Designing a minibinder against a Luteimonas DUF4189 domain-containing protein

Target sequence: MLFLATGFASAQTACPQGVAAGSAQCGPSSLVNPGSAADYVQPVPKIKWESSWGAIASDNKGIFGILTDLPSRRSAKKAAVEECRRRGGDGCSVNLVFKNQCAAVGASDENAFASGAPTIEEATARAMQRCRTANGEGECRVFYAGCSMAKRVW

Starting binder: SVLEQLFEIASKVFDEEQKERFRQFMRRVKAFRAGKGDADELEDMENEVFNMFMQRAEELGAEEEQREFMRLWSEFYNEYMAEVERRERA

A model of the two together, with the target as the first chain:
């Protein structure tokens, strides 16, 4: 936490604390909130992750739009529907939205099932199991497997 | 429930302040499921709890706990996101 701003290198004598005496804060107290003592410093670095969104859209007739690595749920949903339409889909809608994990689609000639999981192996197994439950053994294939993983920014 | 299982695993690596933050998150999920609260605010708490667990598990080398937490987190998250999507359609 660099607040820095100013460093005083200092000397350890910052004000900070003081003054705000109750009604003001010189800096935040831990949480700053209370105005009280806003002089806390939290030097512990935090690991920060930014989410990475994906979505799978389909016309439910064999055309899919699948995108990953988008910054928000809304943008992922919109992009997937647009991709489905661009590929010729009619009546495209979102089948799955996922964040910071992997997804797969298991499909038969009649339908398809999307599932999310932490790894491609797990996502594929889940999607295929759903497909087999609905269609029977031997009727299903893996149509898609991929990931949209969080990015560490610190 | 899946949330209680997640808390049990996280409690193996959390200190007491972290446990309390997870309990606050669990309470807010229960409120959300009862129709109260805002999905955006809950998302911030969710990210905080997930990141807190991942950092702590890495610090302690708790690979087995991390693997199981990730699996259960995916289950929780998929149920939670289905609920968010359902409310947006209603």
């Amino acid at each position: 936490m660099l607040f820095l701003a100013t460093g005083f290198a200092s000397a350890q004598t910052a004000c900070p604390q003081g003054v705000a005496a109750g009604s003001a804060q010189c800096g935040p107290s831990s949480l700053v909130n209370p105005g009280s003592a806003a002089d806390y410093v939290q030097p512990v670095p935090k690991i920060k992750w930014e989410s990475s969104w994906g979505a799978i859209a389909s016309d439910n007739k064999g055309i899919f739009g699948i995108l990953t690595d988008l910054p928000s749920r809304r943008s992922a949903k919109k992009a997937a529907v647009e991709e489905c339409r661009r590929r010729g889909g009619d009546g495209c809608s979102v089948n799955l939205v996922f964040k910071n994990q992997c997804a797969a689609v298991g499909a038969s000639d009649e339908n398809a099932f999307a599932s999310g999981a932490p790894t491609i192996e797990e996502a594929t197994a889940r999607a295929m199991q759903r497909c087999r439950t609905a269609n029977g053994e031997g009727e299903c294939r893996v149509f898609y497997a991929g990931c949209s993983m969080a990015k560490r920014v610190w | 429930s899946v949330l209680e299982q997640l808390f049990e695993i996280a409690s193996k690596v959390f200190d007491e302040e972290q446990k309390e933050r997870f309990r606050q998150f669990m309470r807010r999920v229960k409120a959300f499921r009862a129709g109260k609260g805002d999905a955006d605010e809950l998302e911030d708490m969710e990210n905080e709890v997930f990141n807190m667990f991942m950092q702590r598990a890495e610090e302690l080398g708790a690979e087995e706990e991390q693997r199981e937490f990730m699996r259960l987190w995916s289950e929780f998250y998929n149920e939670y996101m289905a609920e968010v999507e359902r409310r947006e359609r209603a």

Every structure and every effect described here is computed, not measured.

Which way does glutamate in place of the binder's Arg71 shift affinity? Neither way; predicted affinity is about the same. The arginine only grazes the target's Pro118, Glu122 and Arg126, so there is probably little to lose, although the glutamate sits near the like charge of Glu122. The starting design remains the current lead.

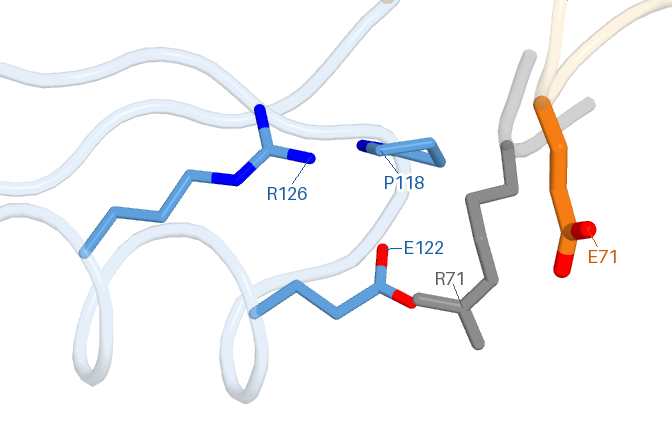
Glutamate in place of Arg71 near the target's Pro118, Glu122 and Arg126, with the old side chain gray, the new one orange and target residues blue. Throughout, dashed lines are the polar contacts of just the one model drawn; the text counts only contacts that most of the models share.

If we can afford only candidates that improve binding, does phenylalanine in place of Asn51 qualify? It does; predicted binding rises greatly. Asparagine rests against the target's Trp49, whereas phenylalanine, in a shifted pose, meets both Trp49 and Ala150. An aromatic ring plausibly covers this nonpolar surface better than a small amide. This becomes the current lead.

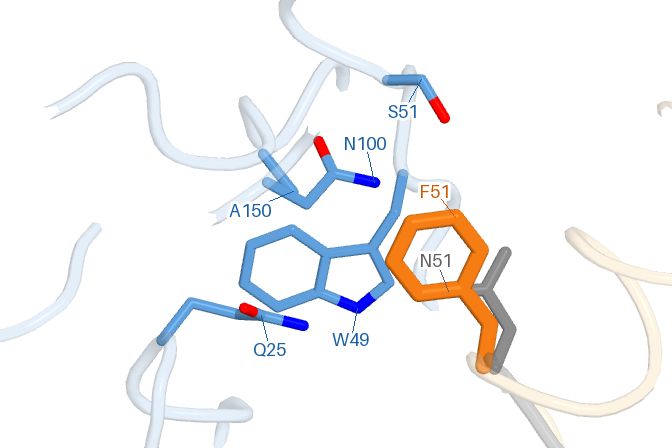
Phenylalanine in place of Asn51, near the target's Trp49 and Ala150.

What do isoleucine in place of Glu46, aspartate in place of Glu75 and isoleucine in place of Val84 do to binding strength? It is predicted to fall sharply, and no reliable complex emerges. In the lead, Glu75 and Val84 make little or no contact, while Glu46 forms a salt bridge with the target's Lys99. Losing that charge pair is a plausible cause, though not an isolated one.

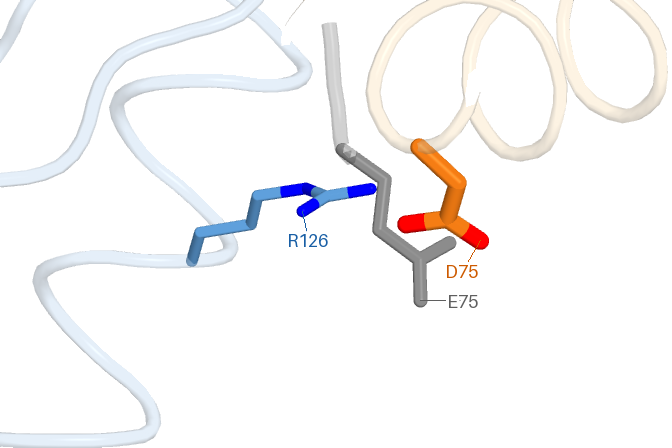
Aspartate in place of Glu75, near the target's Arg126.

Is it beneficial, detrimental or neutral to put valine in place of Glu43, proline in place of Asn78 and leucine in place of Glu88? Strongly detrimental, by prediction, with the pose left uncertain. The original residues respectively touch the target's Trp53, hydrogen-bond to its Gln101 and Gly116 backbone, and pair with its Arg73 and Lys77. The replacement side chains cannot supply those polar bonds, and proline may also disrupt helix 4.

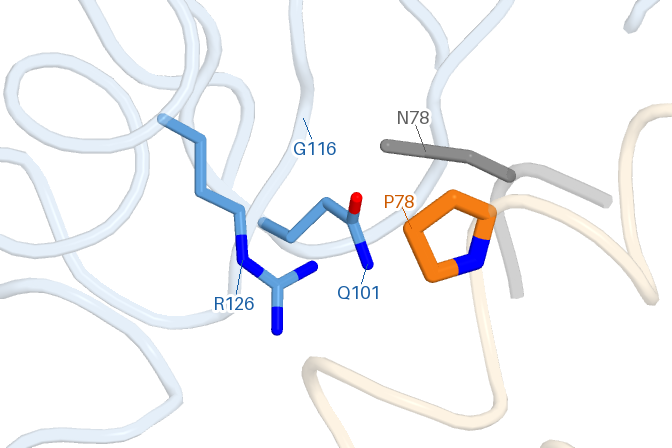
Proline in place of Asn78, near the target's Gln101 and Gly116.

Where does affinity go with glutamine in place of Phe50 and aspartate in place of Gln55? Upward, according to the prediction. Phe50 only brushes the target's Asn100, but glutamine hydrogen-bonds to it. Gln55 has no stable partner, but aspartate lies against the target's Lys48 and hydrogen-bonds to Trp49. The pose moves, and the binder's Met54 also meets Trp49. Either mutation could be responsible, and both join the current lead.

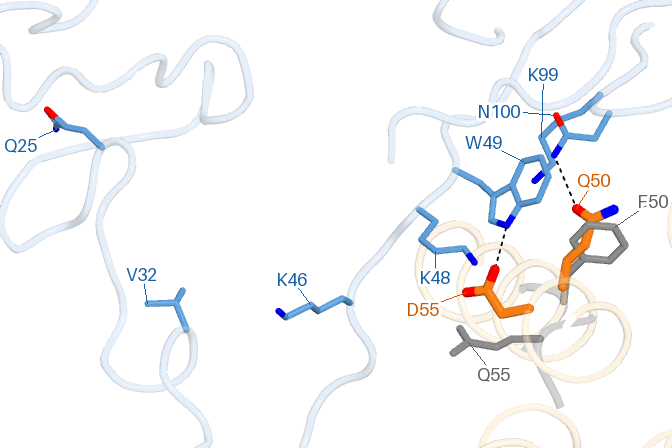
Glutamine in place of Phe50 and aspartate in place of Gln55, near the target's Lys48, Trp49 and Asn100.

Does aspartate in place of Glu75, on its own, earn a share of our budget? It doesn't; predicted binding is flat. Aspartate gains a salt bridge to the target's Arg126 where glutamate has no lasting contact, so a new bond need not bring a gain. The lead keeps Glu75.

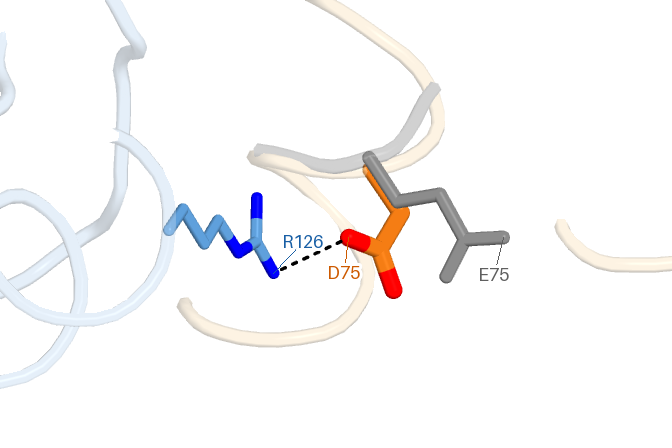
Aspartate in place of Glu75, beside the target's Arg126.

How does binding respond to asparagine in place of Glu17, glutamine in place of Glu43 and aspartate in place of Ser74? It is expected to weaken greatly, and no pose can be trusted. Glu17 has no regular partner, but Glu43 rests on the target's Trp53, and Ser74 hydrogen-bonds to its Gln101 beside Ala117 and Pro118. A charge may fit poorly in that snug site, or position 43 may need its acid.

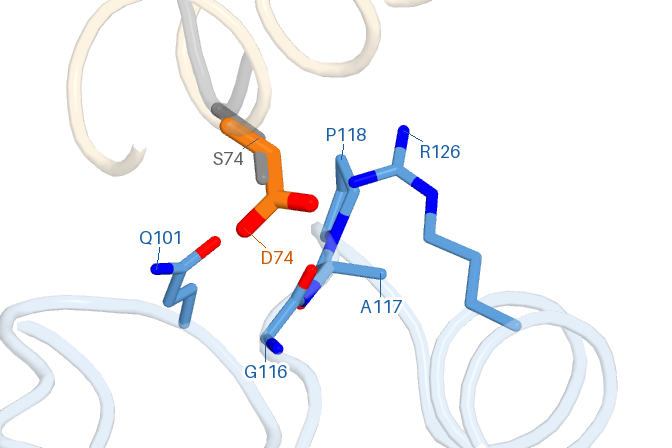
Aspartate in place of Ser74, near the target's Gln101, Ala117 and Pro118.

Which label suits aspartate in place of Glu43 with lysine in place of Met70? Severely detrimental is the prediction, with no dependable pose. In the lead, Glu43 touches the target's Trp53 and Met70 its Pro118. One mutation shortens an acid and the other puts a charge at a nonpolar contact; this candidate cannot separate their effects.

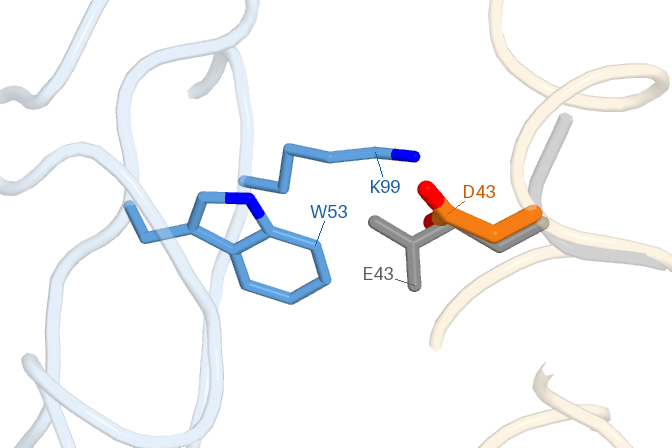
Aspartate in place of Glu43, near the target's Trp53 and Lys99.

In which direction do valine in place of Arg21, arginine in place of Glu58 and proline in place of Glu88 move affinity? Downward, as modelled. Position 21 has no steady contact either way. Position 58 trades a salt bridge with the target's Arg152 for a glancing touch on Ile47, and position 88 loses its bridges to Arg73 and Lys77. These losses probably outweigh a new pairing of the binder's Asp40 with the target's Arg73 in the shifted pose.

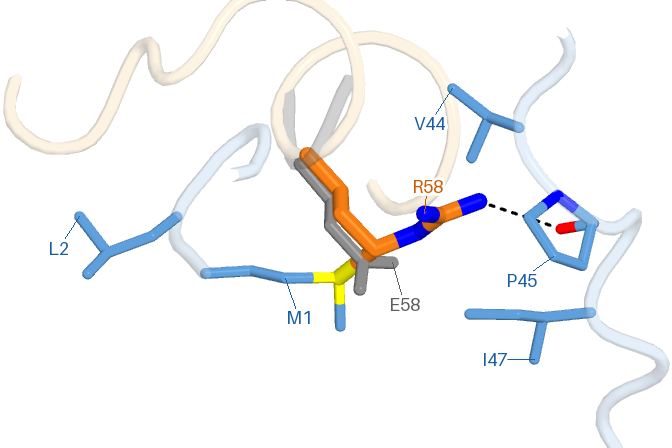
Arginine in place of Glu58, near the target's Pro45 and Ile47.

Would we pay for serine in place of Asn47, glutamate in place of Asp55 and isoleucine in place of Val84? No; predicted binding goes down. Serine keeps the hydrogen bond to the target's Lys99 but not to Ser51. Glutamate, perhaps too long, loses the contact with the target's Lys48 and the bond to Trp49. Position 84 still only skims the target's Arg73, and a new bridge from the binder's Glu43 to that arginine does not rescue the candidate.

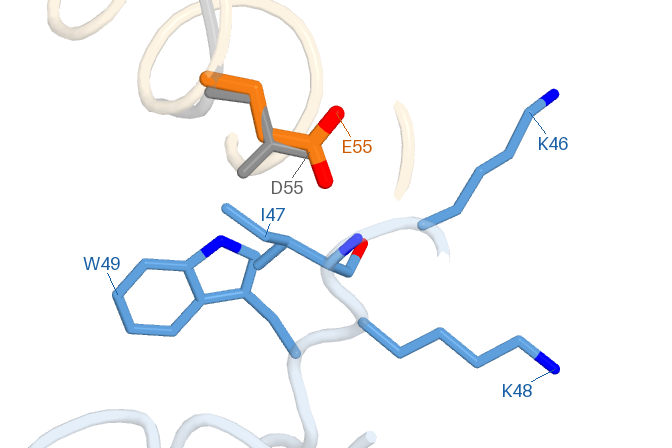
Glutamate in place of Asp55, near the target's Lys48 and Trp49.

What is the impact of valine in place of Glu17, valine in place of Phe51 and tryptophan in place of Ser74? Predicted binding strength drops steeply, leaving no credible pose. Glu17 has no contact to lose. Valine probably cannot span the target surface that Phe51 covers, including Trp49 and Ala150, and tryptophan may overfill the serine's place by the target's Gln101 and Pro118.

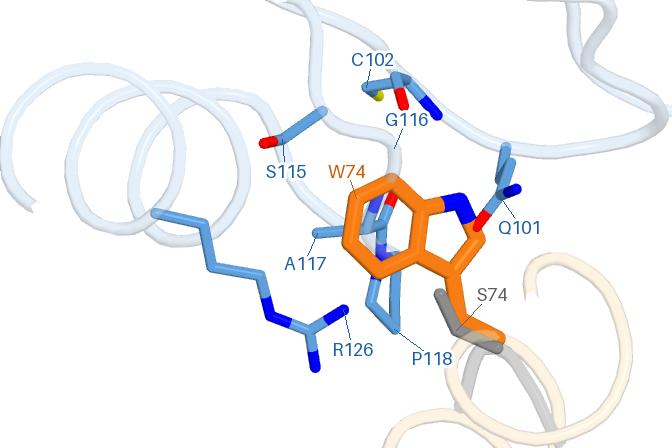
Tryptophan in place of Ser74, near the target's Gln101, Ala117 and Pro118.

How would you label aspartate in place of Glu43, serine in place of Asn47 and serine in place of Met81? Beneficial, by prediction. Asp43 keeps the contact with the target's Trp53 and adds a salt bridge to Arg73 and a backbone hydrogen bond to Lys99. Ser47 preserves the bonds to the target's Ser51 and Lys99. Position 81 stops leaning on the target's Trp53 and Arg73 and bonds to its Val97 backbone. That arginine also gains the binder's Asp40 as a partner while losing Glu85.

Removing the bulky methionine may let the acids of helix 3 reach the target's Arg73, though no mutation is isolated. Notice that Asp43 and Ser47 each appeared earlier in a weaker candidate, so context matters. All three enter the current lead.

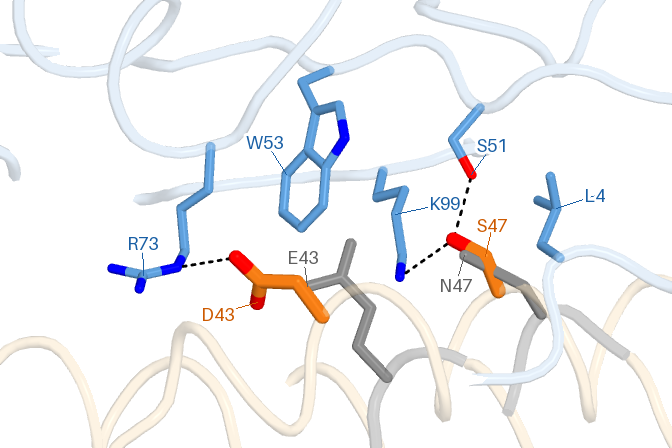
Aspartate in place of Glu43 and serine in place of Asn47, near the target's Ser51, Trp53, Arg73 and Lys99.

Does affinity rise or fall with lysine in place of Asp44, isoleucine in place of Glu46 and glycine in place of Asp55? It is predicted to fall. Position 44 has no stable contact before or after, but isoleucine forfeits the salt bridge to the target's Lys99, and glycine the hydrogen bond to Trp49. Added contacts around the target's Gly116 to Pro118 apparently do not compensate.

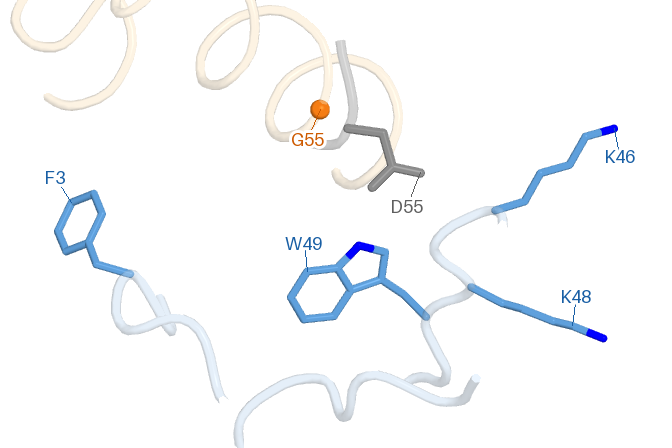
Glycine in place of Asp55, near the target's Lys48 and Trp49.

Is lysine in place of Glu46 with histidine in place of Glu48 worth funding? No; predicted binding is far weaker and the pose unresolved. Glu48 has no consistent partner, whereas Glu46 pairs with the target's Lys99. Reversing that charge likely turns attraction into repulsion.

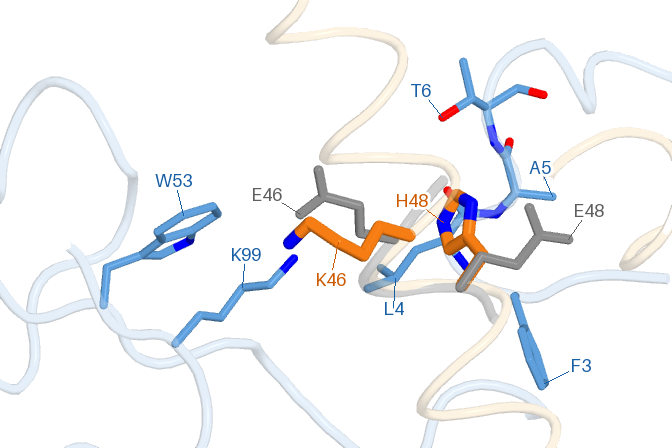
Lysine in place of Glu46 and histidine in place of Glu48, near the target's Trp53 and Lys99.

What happens to binding strength with lysine in place of Gln50, phenylalanine in place of Glu58 and aspartate in place of Glu88? A large decrease is predicted, without a convincing pose. The original residues respectively engage the target's Asn100, its Arg152, and its cluster of Arg73, Arg74 and Lys77. Phenylalanine cannot form a salt bridge, lysine adds positive charge facing a basic surface, and aspartate may be too short.

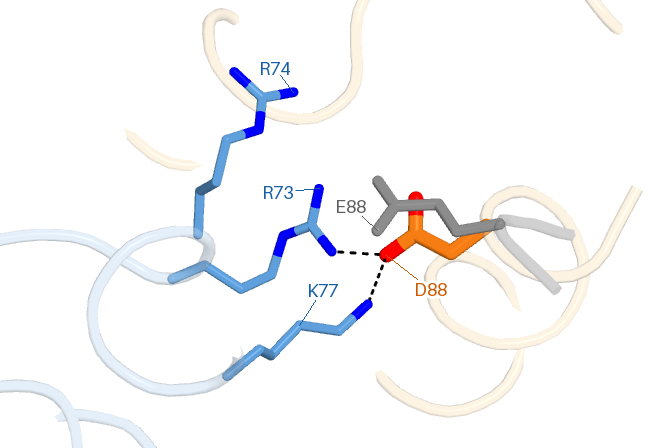
Aspartate in place of Glu88, near the target's Arg73, Arg74 and Lys77.

Are glutamate in place of Asp40, phenylalanine in place of Glu41 and leucine in place of Ser47 helpful, harmful or neutral? Very harmful, as computed, with no reliable placement of the binder. Asp40 pairs with the target's Arg73 and Arg74, while Glu41 has no fixed partner. Leucine cannot reproduce the serine's hydrogen bonds to the target's Ser51 and Lys99 and may crowd them, although the longer acid could also contribute.

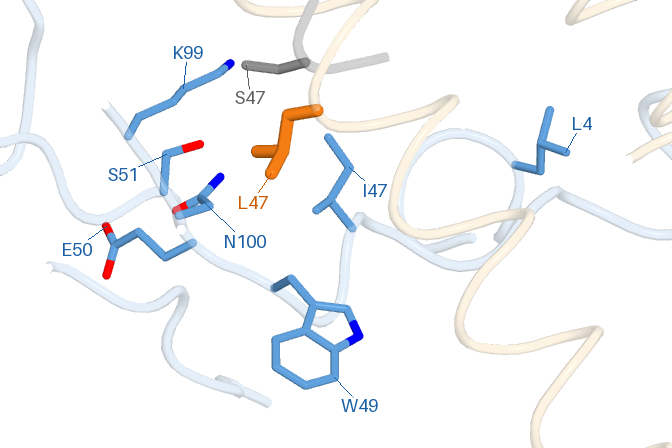
Leucine in place of Ser47, near the target's Ser51 and Lys99.

Which way does isoleucine in place of Val84 alone push affinity? Downward, the prediction says. Valine scarcely reaches the target's Arg73, while isoleucine presses against it, and the pose shifts. The arginine gains bonds to the binder's Ser81 and Glu85 but loses its bridge to Asp40, and the binder's Asp43 loses its backbone bond to the target's Lys99. The extra bulk seems to disturb a better arrangement.

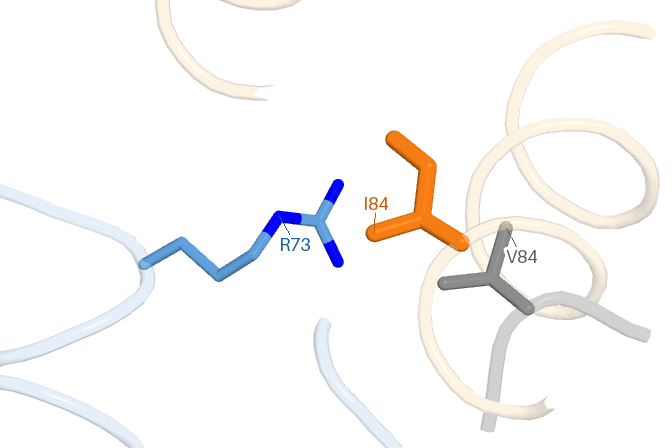
Isoleucine in place of Val84, beside the target's Arg73.

Should our budget cover glutamate in place of Arg28, lysine in place of Asp44 and asparagine in place of Met52? It shouldn't; predicted binding declines. None of these positions holds a target contact before or after, so direct contacts do not explain it. The effect may be indirect, since the binder's Asp43 loses its packing against the target's Arg73 and its backbone bond to Lys99.

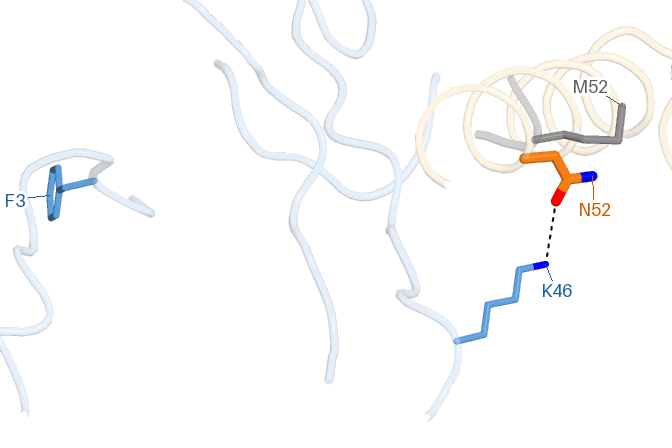
Asparagine in place of Met52, near the target's Phe3 and Lys46.

The best design overall therefore carries Asp43, Ser47, Gln50, Phe51, Asp55 and Ser81. It is predicted to bind far better than the start, with a confidently modelled interface.

Final binder: SVLEQLFEIASKVFDEEQKERFRQFMRRVKAFRAGKGDADELDDMESEVQFMFMDRAEELGAEEEQREFMRLWSEFYNEYSAEVERRERA

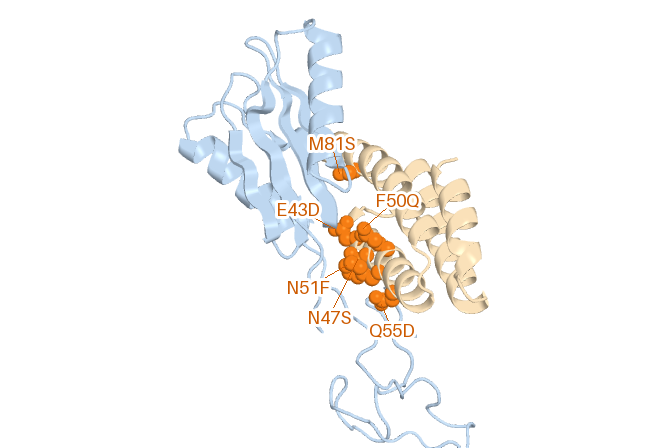
The final complex, with the target pale blue, the binder pale orange and side chains that differ from the start as orange spheres.

What, then, does this target want? The predictions favor an aromatic ring at binder position 51, against the target's Trp49 and Ala150, the clearest gain from a single mutation. They favor acids facing its basic residues: Asp40, Asp43, Glu85 and Glu88 toward the Arg73, Arg74 and Lys77 cluster, Glu46 toward Lys99, and Glu58 toward Arg152.

They also favor polar side chains of modest size at binder positions 47, 50, 55, 74, 78 and 81, bonding respectively to the target's Ser51 and Lys99, Asn100, Trp49, Gln101, Gln101 and Gly116, and the Val97 backbone. The binder's Met54 and Tyr77 add packing on the target's Trp49 and Phe98.

The predictions argue against extra bulk at binder position 84. Less certainly, because these mutations came in groups, they argue against removing or reversing interface acids, enlarging Ser47 or Ser74, shrinking Phe51, and putting proline in helix 4.